The target was a TetR/AcrR family transcriptional regulator from Nitrobacteraceae.

Target sequence: MRYVEDHRRQTRDRIVENASYGLRQRGAEGLSVVDLMKLAGLTHGGFYNHFDSRAALVSEAIAFAMDQTTERWKKLATGKTSRERFEALIADYLSLRHRDNPKHGCALPTLAVDVARSSPSEQQALASKLEKMIDALVELLPGEPPGQARQIATGAIATLVGSIVLSRAVGAGKLSDRILDAGRKTVGGRTRKPQRRTTRATHCEKS

Starting nanobody (VHH), numbered sequentially along the chain: QVQLVESGGGLVQPGRSLRLSCAASGYTISKYVTAWYRQAPGKQRELVASIDALDDTEYADSVKGRFTISRDNGKNTVYLQMNSLKPEDTAVYYCNVGASPYWGQGTQVTVSS

Modelled complex:
Amino acid sequence: MRYVEDHRRQTRDRIVENASYGLRQRGAEGLSVVDLMKLAGLTHGGFYNHFDSRAALVSEAIAFAMDQTTERWKKLATGKTSRERFEALIADYLSLRHRDNPKHGCALPTLAVDVARSSPSEQQALASKLEKMIDALVELLPGEPPGQARQIATGAIATLVGSIVLSRAVGAGKLSDRILDAGRKTVGGRTRKPQRRTTRATHCEKS
Amino acid sequence: QVQLVESGGGLVQPGRSLRLSCAASGYTISKYVTAWYRQAPGKQRELVASIDALDDTEYADSVKGRFTISRDNGKNTVYLQMNSLKPEDTAVYYCNVGASPYWGQGTQVTVSS
Repeated sequence: MRYVEDHRRQTRDRIVENASYGLRQRGAEGLSVVDLMKLAGLTHGGFYNHFDSRAALVSEAIAFAMDQTTERWKKLATGKTSRERFEALIADYLSLRHRDNPKHGCALPTLAVDVARSSPSEQQALASKLEKMIDALVELLPGEPPGQARQIATGAIATLVGSIVLSRAVGAGKLSDRILDAGRKTVGGRTRKPQRRTTRATHCEKS
Repeated sequence: QVQLVESGGGLVQPGRSLRLSCAASGYTISKYVTAWYRQAPGKQRELVASIDALDDTEYADSVKGRFTISRDNGKNTVYLQMNSLKPEDTAVYYCNVGASPYWGQGTQVTVSS
């Protein structure tokens, strides 16, 4: 019946989305199937109608969250110059809101370490989504040489993620704020147009 | 130099309303996440509401449905409309724009009968 299939699909999507919020807030450990279903307002009884395992739900929820981040970056870039696009991304990602509200944030600061302890198939699923995030960031760096853009984007993502992880881990306070500020400066410095080294190199060789 | 001017706090009875303002200069608030935080005596500072460059808003569960964040880009100002105030809302309220590492003095909100 089409109505029953539409209701099942809507229920399944609700489970994945709400699981993603809970997992981003609390990490993957300590959330049972019962807990994950409760986040969607459901009891345990229908879980295996939708998912083969807890790991399948967790993997789909992480993929959902990573897609949200990639789509957010594309929306932030819309209607902006190349310089403004990356500045908007940095300001959004390394915001106090993202530090303090992991529930709606990027999955990587909370969940990447859990995936590192998971199966190779779960790791490959994350890697596939990370490649798409890198691709999206590369398109925000139009002033970079083609061979360097992907390296810069990959390093930028690592810095963005690490800054959120560390700023959360140390608790609210001055060190947390300084970590975010340092992350913003580090990423911003890497993505600015290279200055001519020829003037500086010429001066150095004259000495 | 960025300057943020927080205002609108006061002493009010439970169930009443207040509107907080955060006026910014030297900074285009529409380009950044702007957030209201609050800190009650003896507690950690907590995120209350935020609005981002896409006009997406987020609220703490304790204030959802009662508080509304908004932005007037022409005045470069962010507002927090606080309705149905409760004694638990008593705190110093702080505005942050663009994850500035500086916290001003804030504006005191006191809800008591």

No affinities were measured, and all structures and binding outcomes described here are computed predictions.

The first mutant, N96Y + A99W, was predicted to associate with the target far less readily than the starting design, which remained the template. In the binder's CDR3, N96 had rested against target L96, while A99 had touched target S95 and L96 and made a backbone hydrogen bond to target R184. The mutant could not be placed reliably on the target, perhaps because two aromatic rings exceeded the space available.

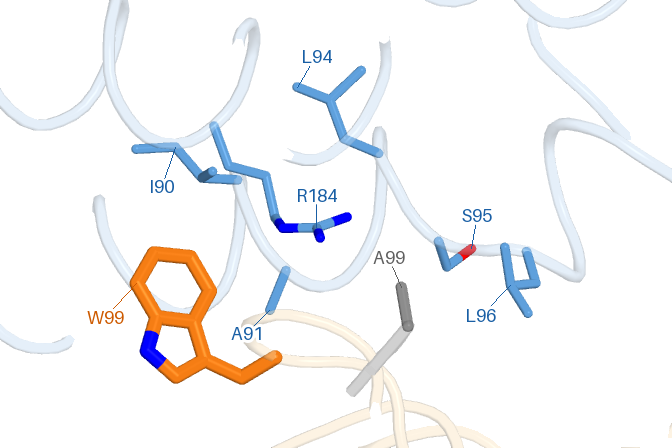
A99W laid onto the template's pose near target S95, L96 and R184, with the old side chain in gray, the new one in orange and target residues in blue. Here and below, any dashes link polar atoms that lie close in one sampled model; the description keeps to bonds found in a majority of the models.

The Y32R + L54I mutant was also expected to bind far worse. In CDR1, Y32 had lain against target A91, whereas arginine found no lasting partner. In CDR2, L54 had spanned target R72, K75 and L76, but isoleucine reached only K75. Packing thus diminished at two sites, and either loss could have been responsible.

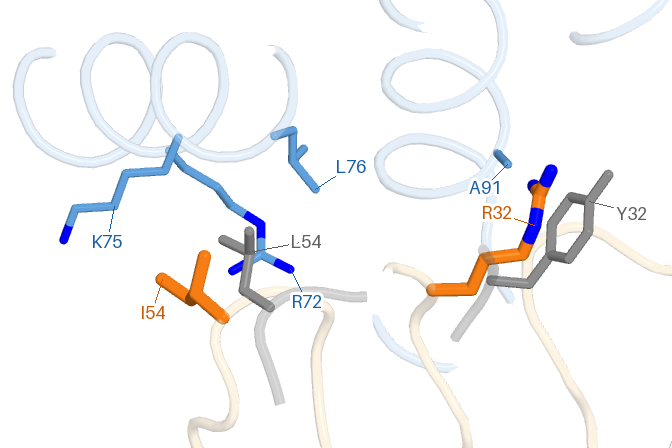
Y32R + L54I, shown with target R72, K75, L76 and A91.

For L54Y + D56Y, the prediction was much weaker binding. These CDR2 substitutions replaced both the leucine lying across target R72, K75 and L76 and the aspartate that formed a salt bridge with R72. No dependable pose emerged, plausibly because bulk had been added and a negative charge removed beside a basic patch.

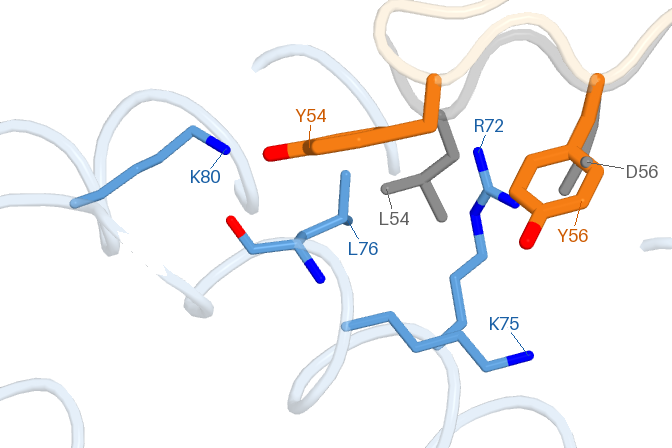
L54Y + D56Y laid onto the template's pose, beside target R72, K75, L76 and K80.

With S50A + A99P, the binder was predicted to engage the target far less readily. Alanine at CDR2 position 50 still touched target R97 but lacked the hydroxyl through which serine had hydrogen-bonded to it, and binder D52 also stopped packing against that arginine. Proline at 99 lay against target A91 and R184 instead of S95 and L96, without the earlier backbone hydrogen bond. Each substituted position had therefore given up a polar contact.

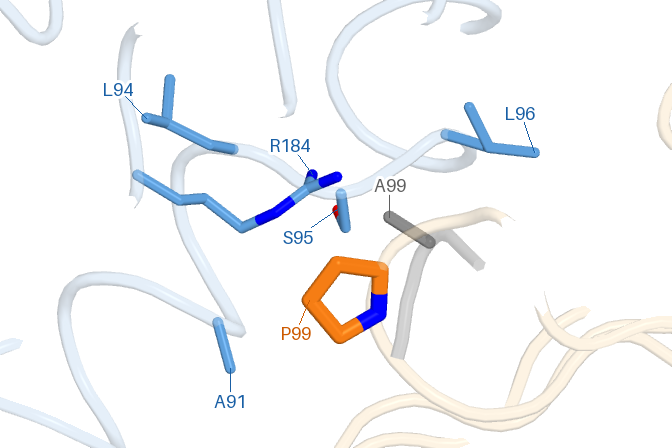
A99P from the double mutant, with target A91, S95, L96 and R184.

The V33Q + D52Y mutant was computed to associate much less readily than the template. V33 in CDR1 had contacted target S95 and R97, and D52 in CDR2 had formed salt bridges with target R72 and R97. The mutant had no reliable binding mode. Losing both bridges probably outweighed any relief of repulsion from nearby target D92, although the longer, polar glutamine may have contributed.

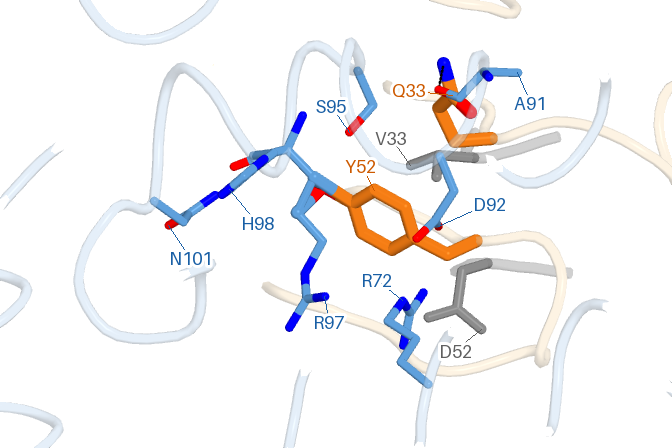
V33Q + D52Y, shown with target R72, D92, S95 and R97.

A99P alone was predicted to bind better and became the template. Proline again exchanged contacts with target S95 and L96 for packing against A91 and R184, but this time the backbone hydrogen bond to R184 survived. Its ring may have steadied CDR3 in a suitable conformation. The comparison also implicated S50A in the poor result of S50A + A99P.

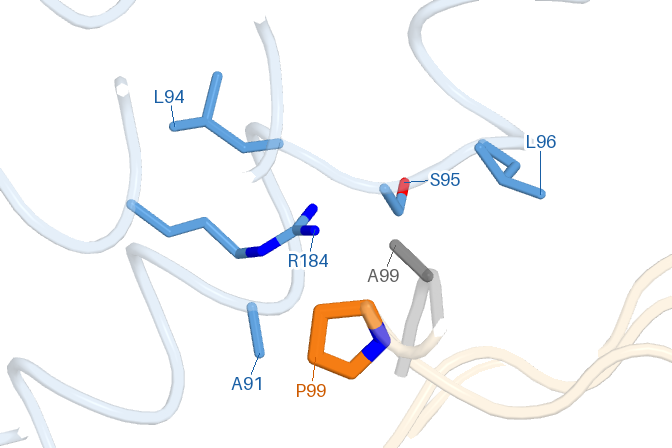
A99P alone, with target A91, S95, L96 and R184.

For N96M + P99N, modelling indicated weaker binding than for the new template. Methionine packed against target L96, which N96 had only grazed, while N99 kept the bond to target R184 and added one to the backbone of target A91. Despite these and other gains, binder Y32 lost contact with target A91, and framework L47 with target R97. Those losses, or greater loop flexibility without proline, may have tipped the balance.

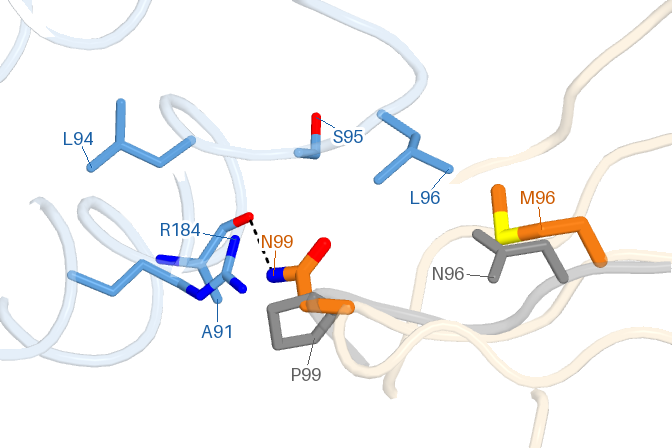
N96M + P99N, shown with target A91, S95, L96 and R184.

Carrying D52E + E58W, the binder was expected to bind far less readily. D52 had bridged target R72 and R97, while E58, also in CDR2, had paired with target R97, touched H104 and hydrogen-bonded to N101. No credible pose was obtained. Lengthening one acid while replacing the other with a bulky indole may have disrupted the fit around target R97.

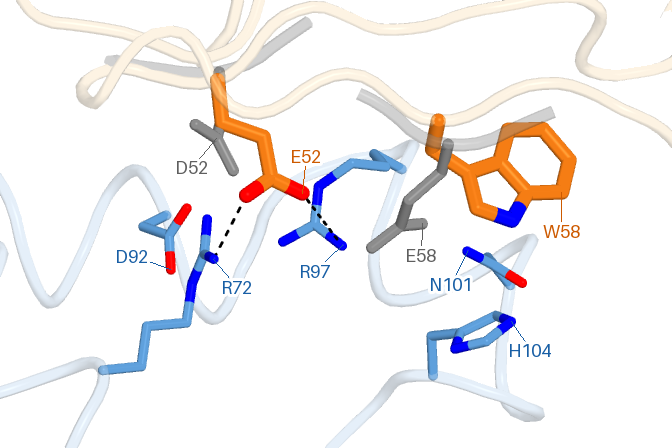
D52E + E58W, shown with target R72, D92, R97, N101 and H104.

The V33I + E58H mutant was predicted to associate less readily than the template. Isoleucine remained against target R97 but touched D92 in place of S95. Histidine retained only the contact with target H104, giving up those with R97 and N101, and binder L47 also parted from R97. The ring was perhaps unable to reproduce the polar contacts of the more flexible glutamate.

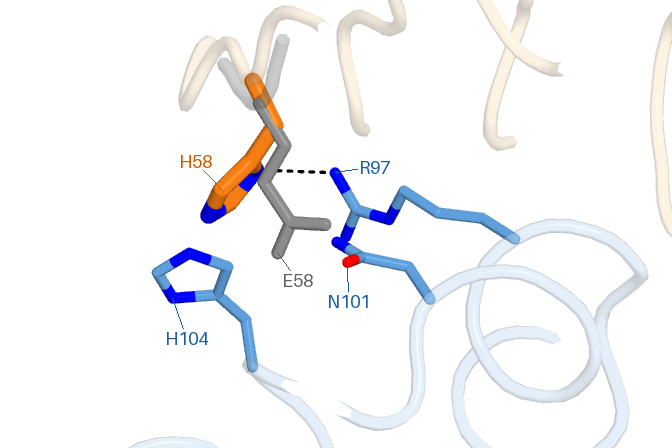
E58H, shown with target R97, N101 and H104.

The V33E + P99N mutant bound far worse, according to the prediction. Glutamate at 33 touched target R97 without forming a salt bridge, so its charge may have been poorly compensated. N99 hydrogen-bonded to the backbone of target A91 and L96 but no longer held R184. Binder Y32, L47 and L54 each lost a packing contact, which the new hydrogen bonds apparently did not offset.

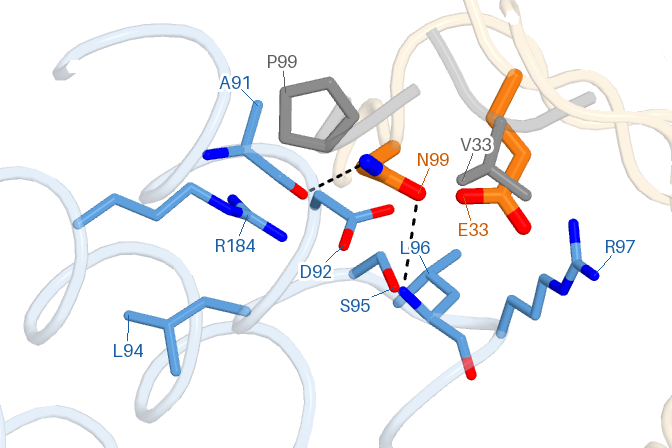
V33E + P99N, shown with target A91, S95, L96, R97 and R184.

For D56P, the computed outcome was much weaker binding. The substitution removed the salt bridge to target R72, and the mutant could not be positioned with confidence. Position 56 evidently mattered in its own right, although loss of charge could not be separated from the constraint that proline would place on the CDR2 backbone.

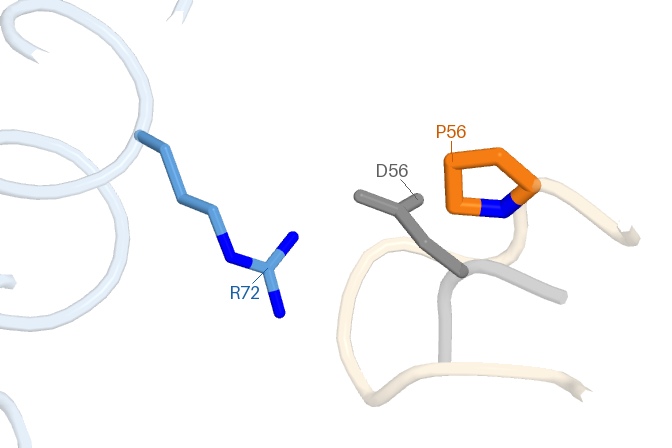
D56P, shown with target R72.

With T34S + D56E, the binder was predicted to bind more readily, and both substitutions joined A99P in the template. Whereas aspartate had paired only with target R72, glutamate, longer by one methylene, formed salt bridges with both R72 and K75. Binder P101 also gained a contact with target D177. Neither residue at CDR1 position 34 made steady contact with the target, so the added reach at 56 was the likelier cause, though it was not tested alone.

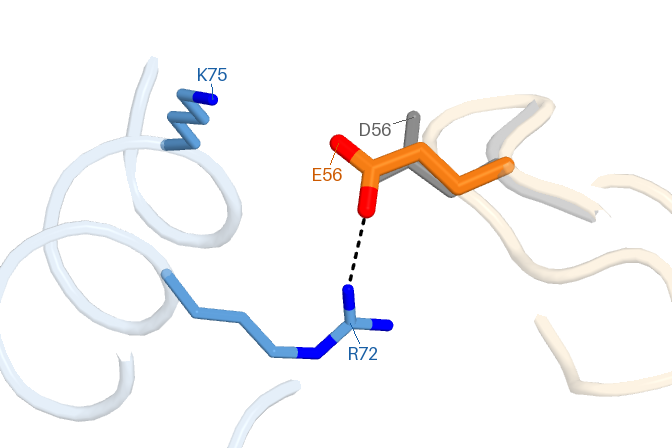
D56E, shown with target R72 and K75.

The reversion P99A was expected to associate less readily than this template. Proline had packed against target A91 and R184 and made a backbone hydrogen bond to the latter, whereas alanine merely brushed R184. A hydrogen bond regained between binder S50 and target R97 did not compensate, which supported the value of proline in a second background.

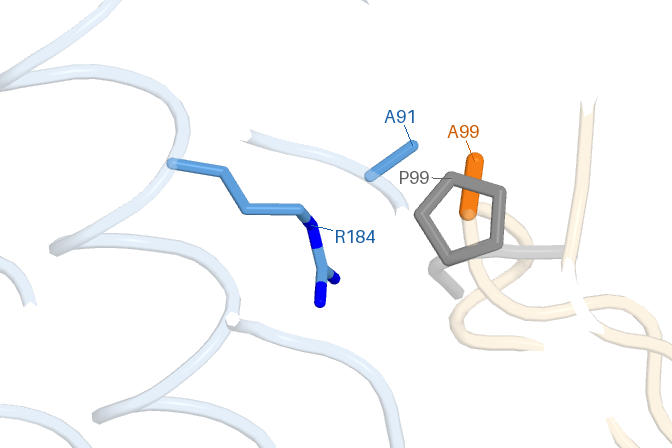
P99A, shown with target A91 and R184.

The E56Y + N96L mutant was modelled as binding worse. Tyrosine offered a hydrogen bond to target K75 in place of the salt bridges to R72 and K75. Leucine packed against target L96, and binder P101 shifted there from target D177. The added nonpolar contact seemed insufficient to repay the loss of charge pairing in CDR2.

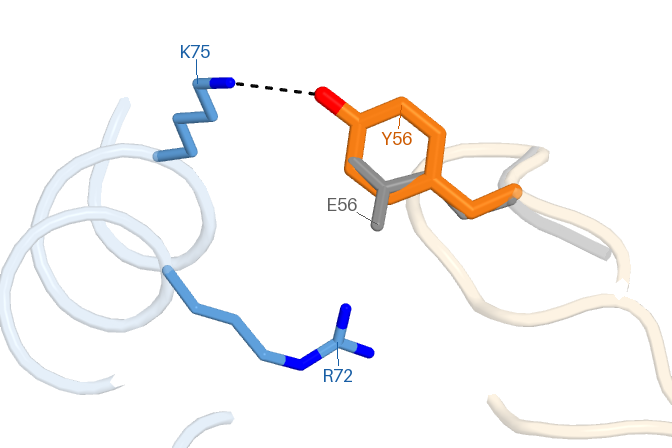
E56Y, shown with target R72 and K75.

For E58Q + Y102N, the prediction was stronger binding, and both substitutions were carried forward. Glutamine gave up the salt bridge to target R97 but preserved the packing against R97 and H104 and the hydrogen bond to N101, while binder S50 recovered its hydrogen bond to R97. Shape and hydrogen bonding may therefore have mattered more than charge at 58. CDR3 position 102 had no stable target contact before or after, and the contacts did not establish which substitution produced the gain.

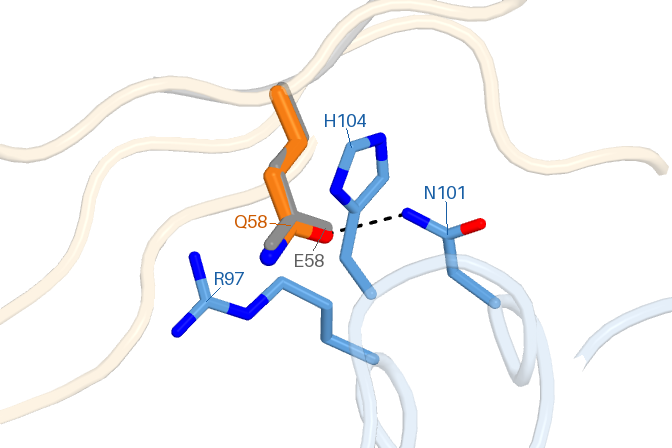
E58Q, shown with target R97, N101 and H104.

Once S50D was introduced, the binder was predicted to bind far less readily. Aspartate replaced the serine hydrogen bond with a salt bridge to target R97, ordinarily an attractive exchange. However, framework Y37 and L47 lost their packing against target D100 and R97, respectively, and binder E56 lost its bridge to target K75. A second carboxylate near binder D52 may have disturbed a site better suited to a small, neutral hydroxyl.

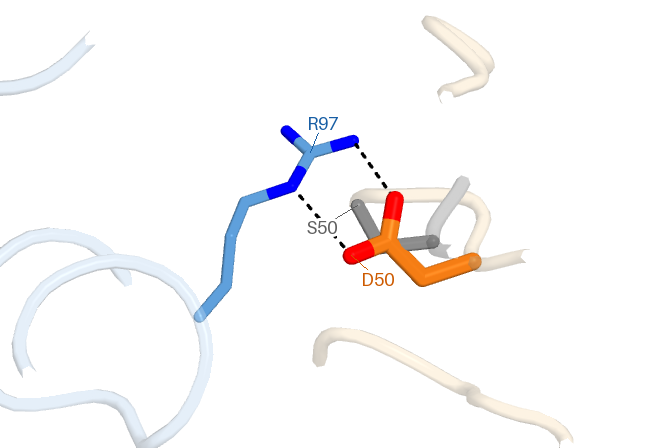
S50D, shown with target R97.

The Y32M + D52E mutant was computed to associate much less readily than the template. Methionine did not maintain the tyrosine's contact with target A91. Glutamate kept the salt bridges to target R72 and R97, yet binder L47 and L54 lost packing against these arginines, and binder S50 lost its hydrogen bond. The longer acid may have displaced its partners, although the missing aromatic ring could equally have contributed.

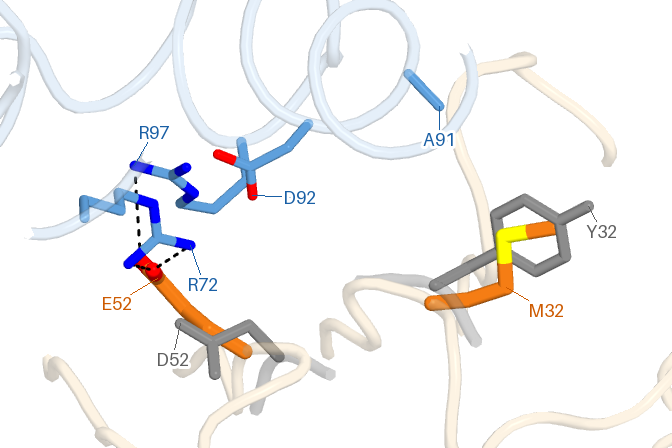
Y32M + D52E, shown with target R72, A91, D92 and R97.

The L54I mutant was predicted to bind about as well as the template and was not adopted. Isoleucine lay against target K75 and L76 but no longer touched R72, suggesting that this part of the leucine's packing was dispensable. This tolerance pointed to Y32R as the main liability in Y32R + L54I, although the templates differed.

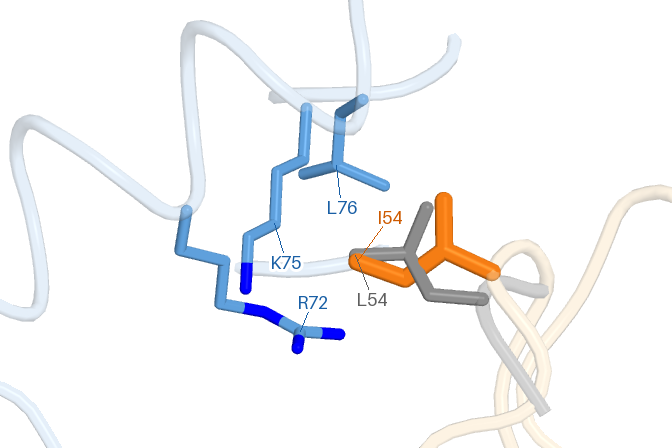
L54I, shown with target R72, K75 and L76.

The best design overall carried T34S + D56E + E58Q + A99P + Y102N. It was predicted to bind far better than the starting nanobody, and its interface was modelled with confidence.

Final sequence: QVQLVESGGGLVQPGRSLRLSCAASGYTISKYVSAWYRQAPGKQRELVASIDALDETQYADSVKGRFTISRDNGKNTVYLQMNSLKPEDTAVYYCNVGPSPNWGQGTQVTVSS

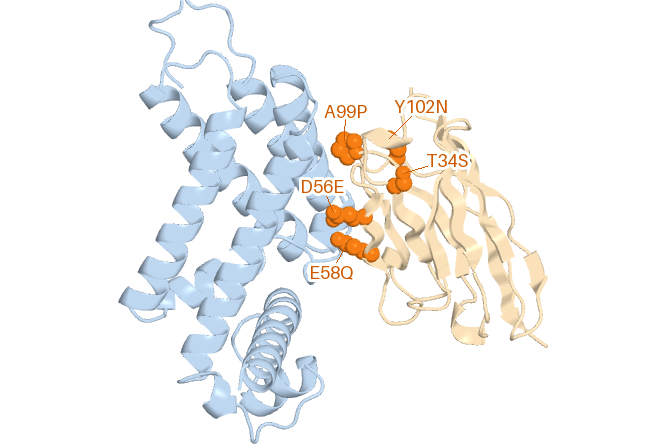
The whole final complex, with the target in pale blue, the binder in pale orange and the side chains that differ from the start as orange spheres.

Taken together, the predictions favored a binder whose CDR2 closely matched target R72, K75 and R97. This meant aspartate at 52 between the arginines, glutamate at 56 reaching R72 and K75, and leucine or isoleucine at 54. Target R97 was further surrounded by the binder's S50 hydroxyl, nonpolar V33 and L47, and Q58, which also hydrogen-bonded to target N101. Around target A91 and R184, the preference was for proline at 99 and probably tyrosine at 32. Binder Y37, D61, P101 and W103 completed the interface against target D100, K103, D177 and L96, respectively, but were never varied.

The predictions disfavored alanine or aspartate at binder position 50, loss of the acid at 56 and replacement of the proline at 99. Mutants with larger residues at 33, 52 or 96, or rings at 58, also fared poorly, although each carried a second substitution. In general, a new salt bridge or hydrogen bond accompanied better predicted binding only when the surrounding packing was preserved.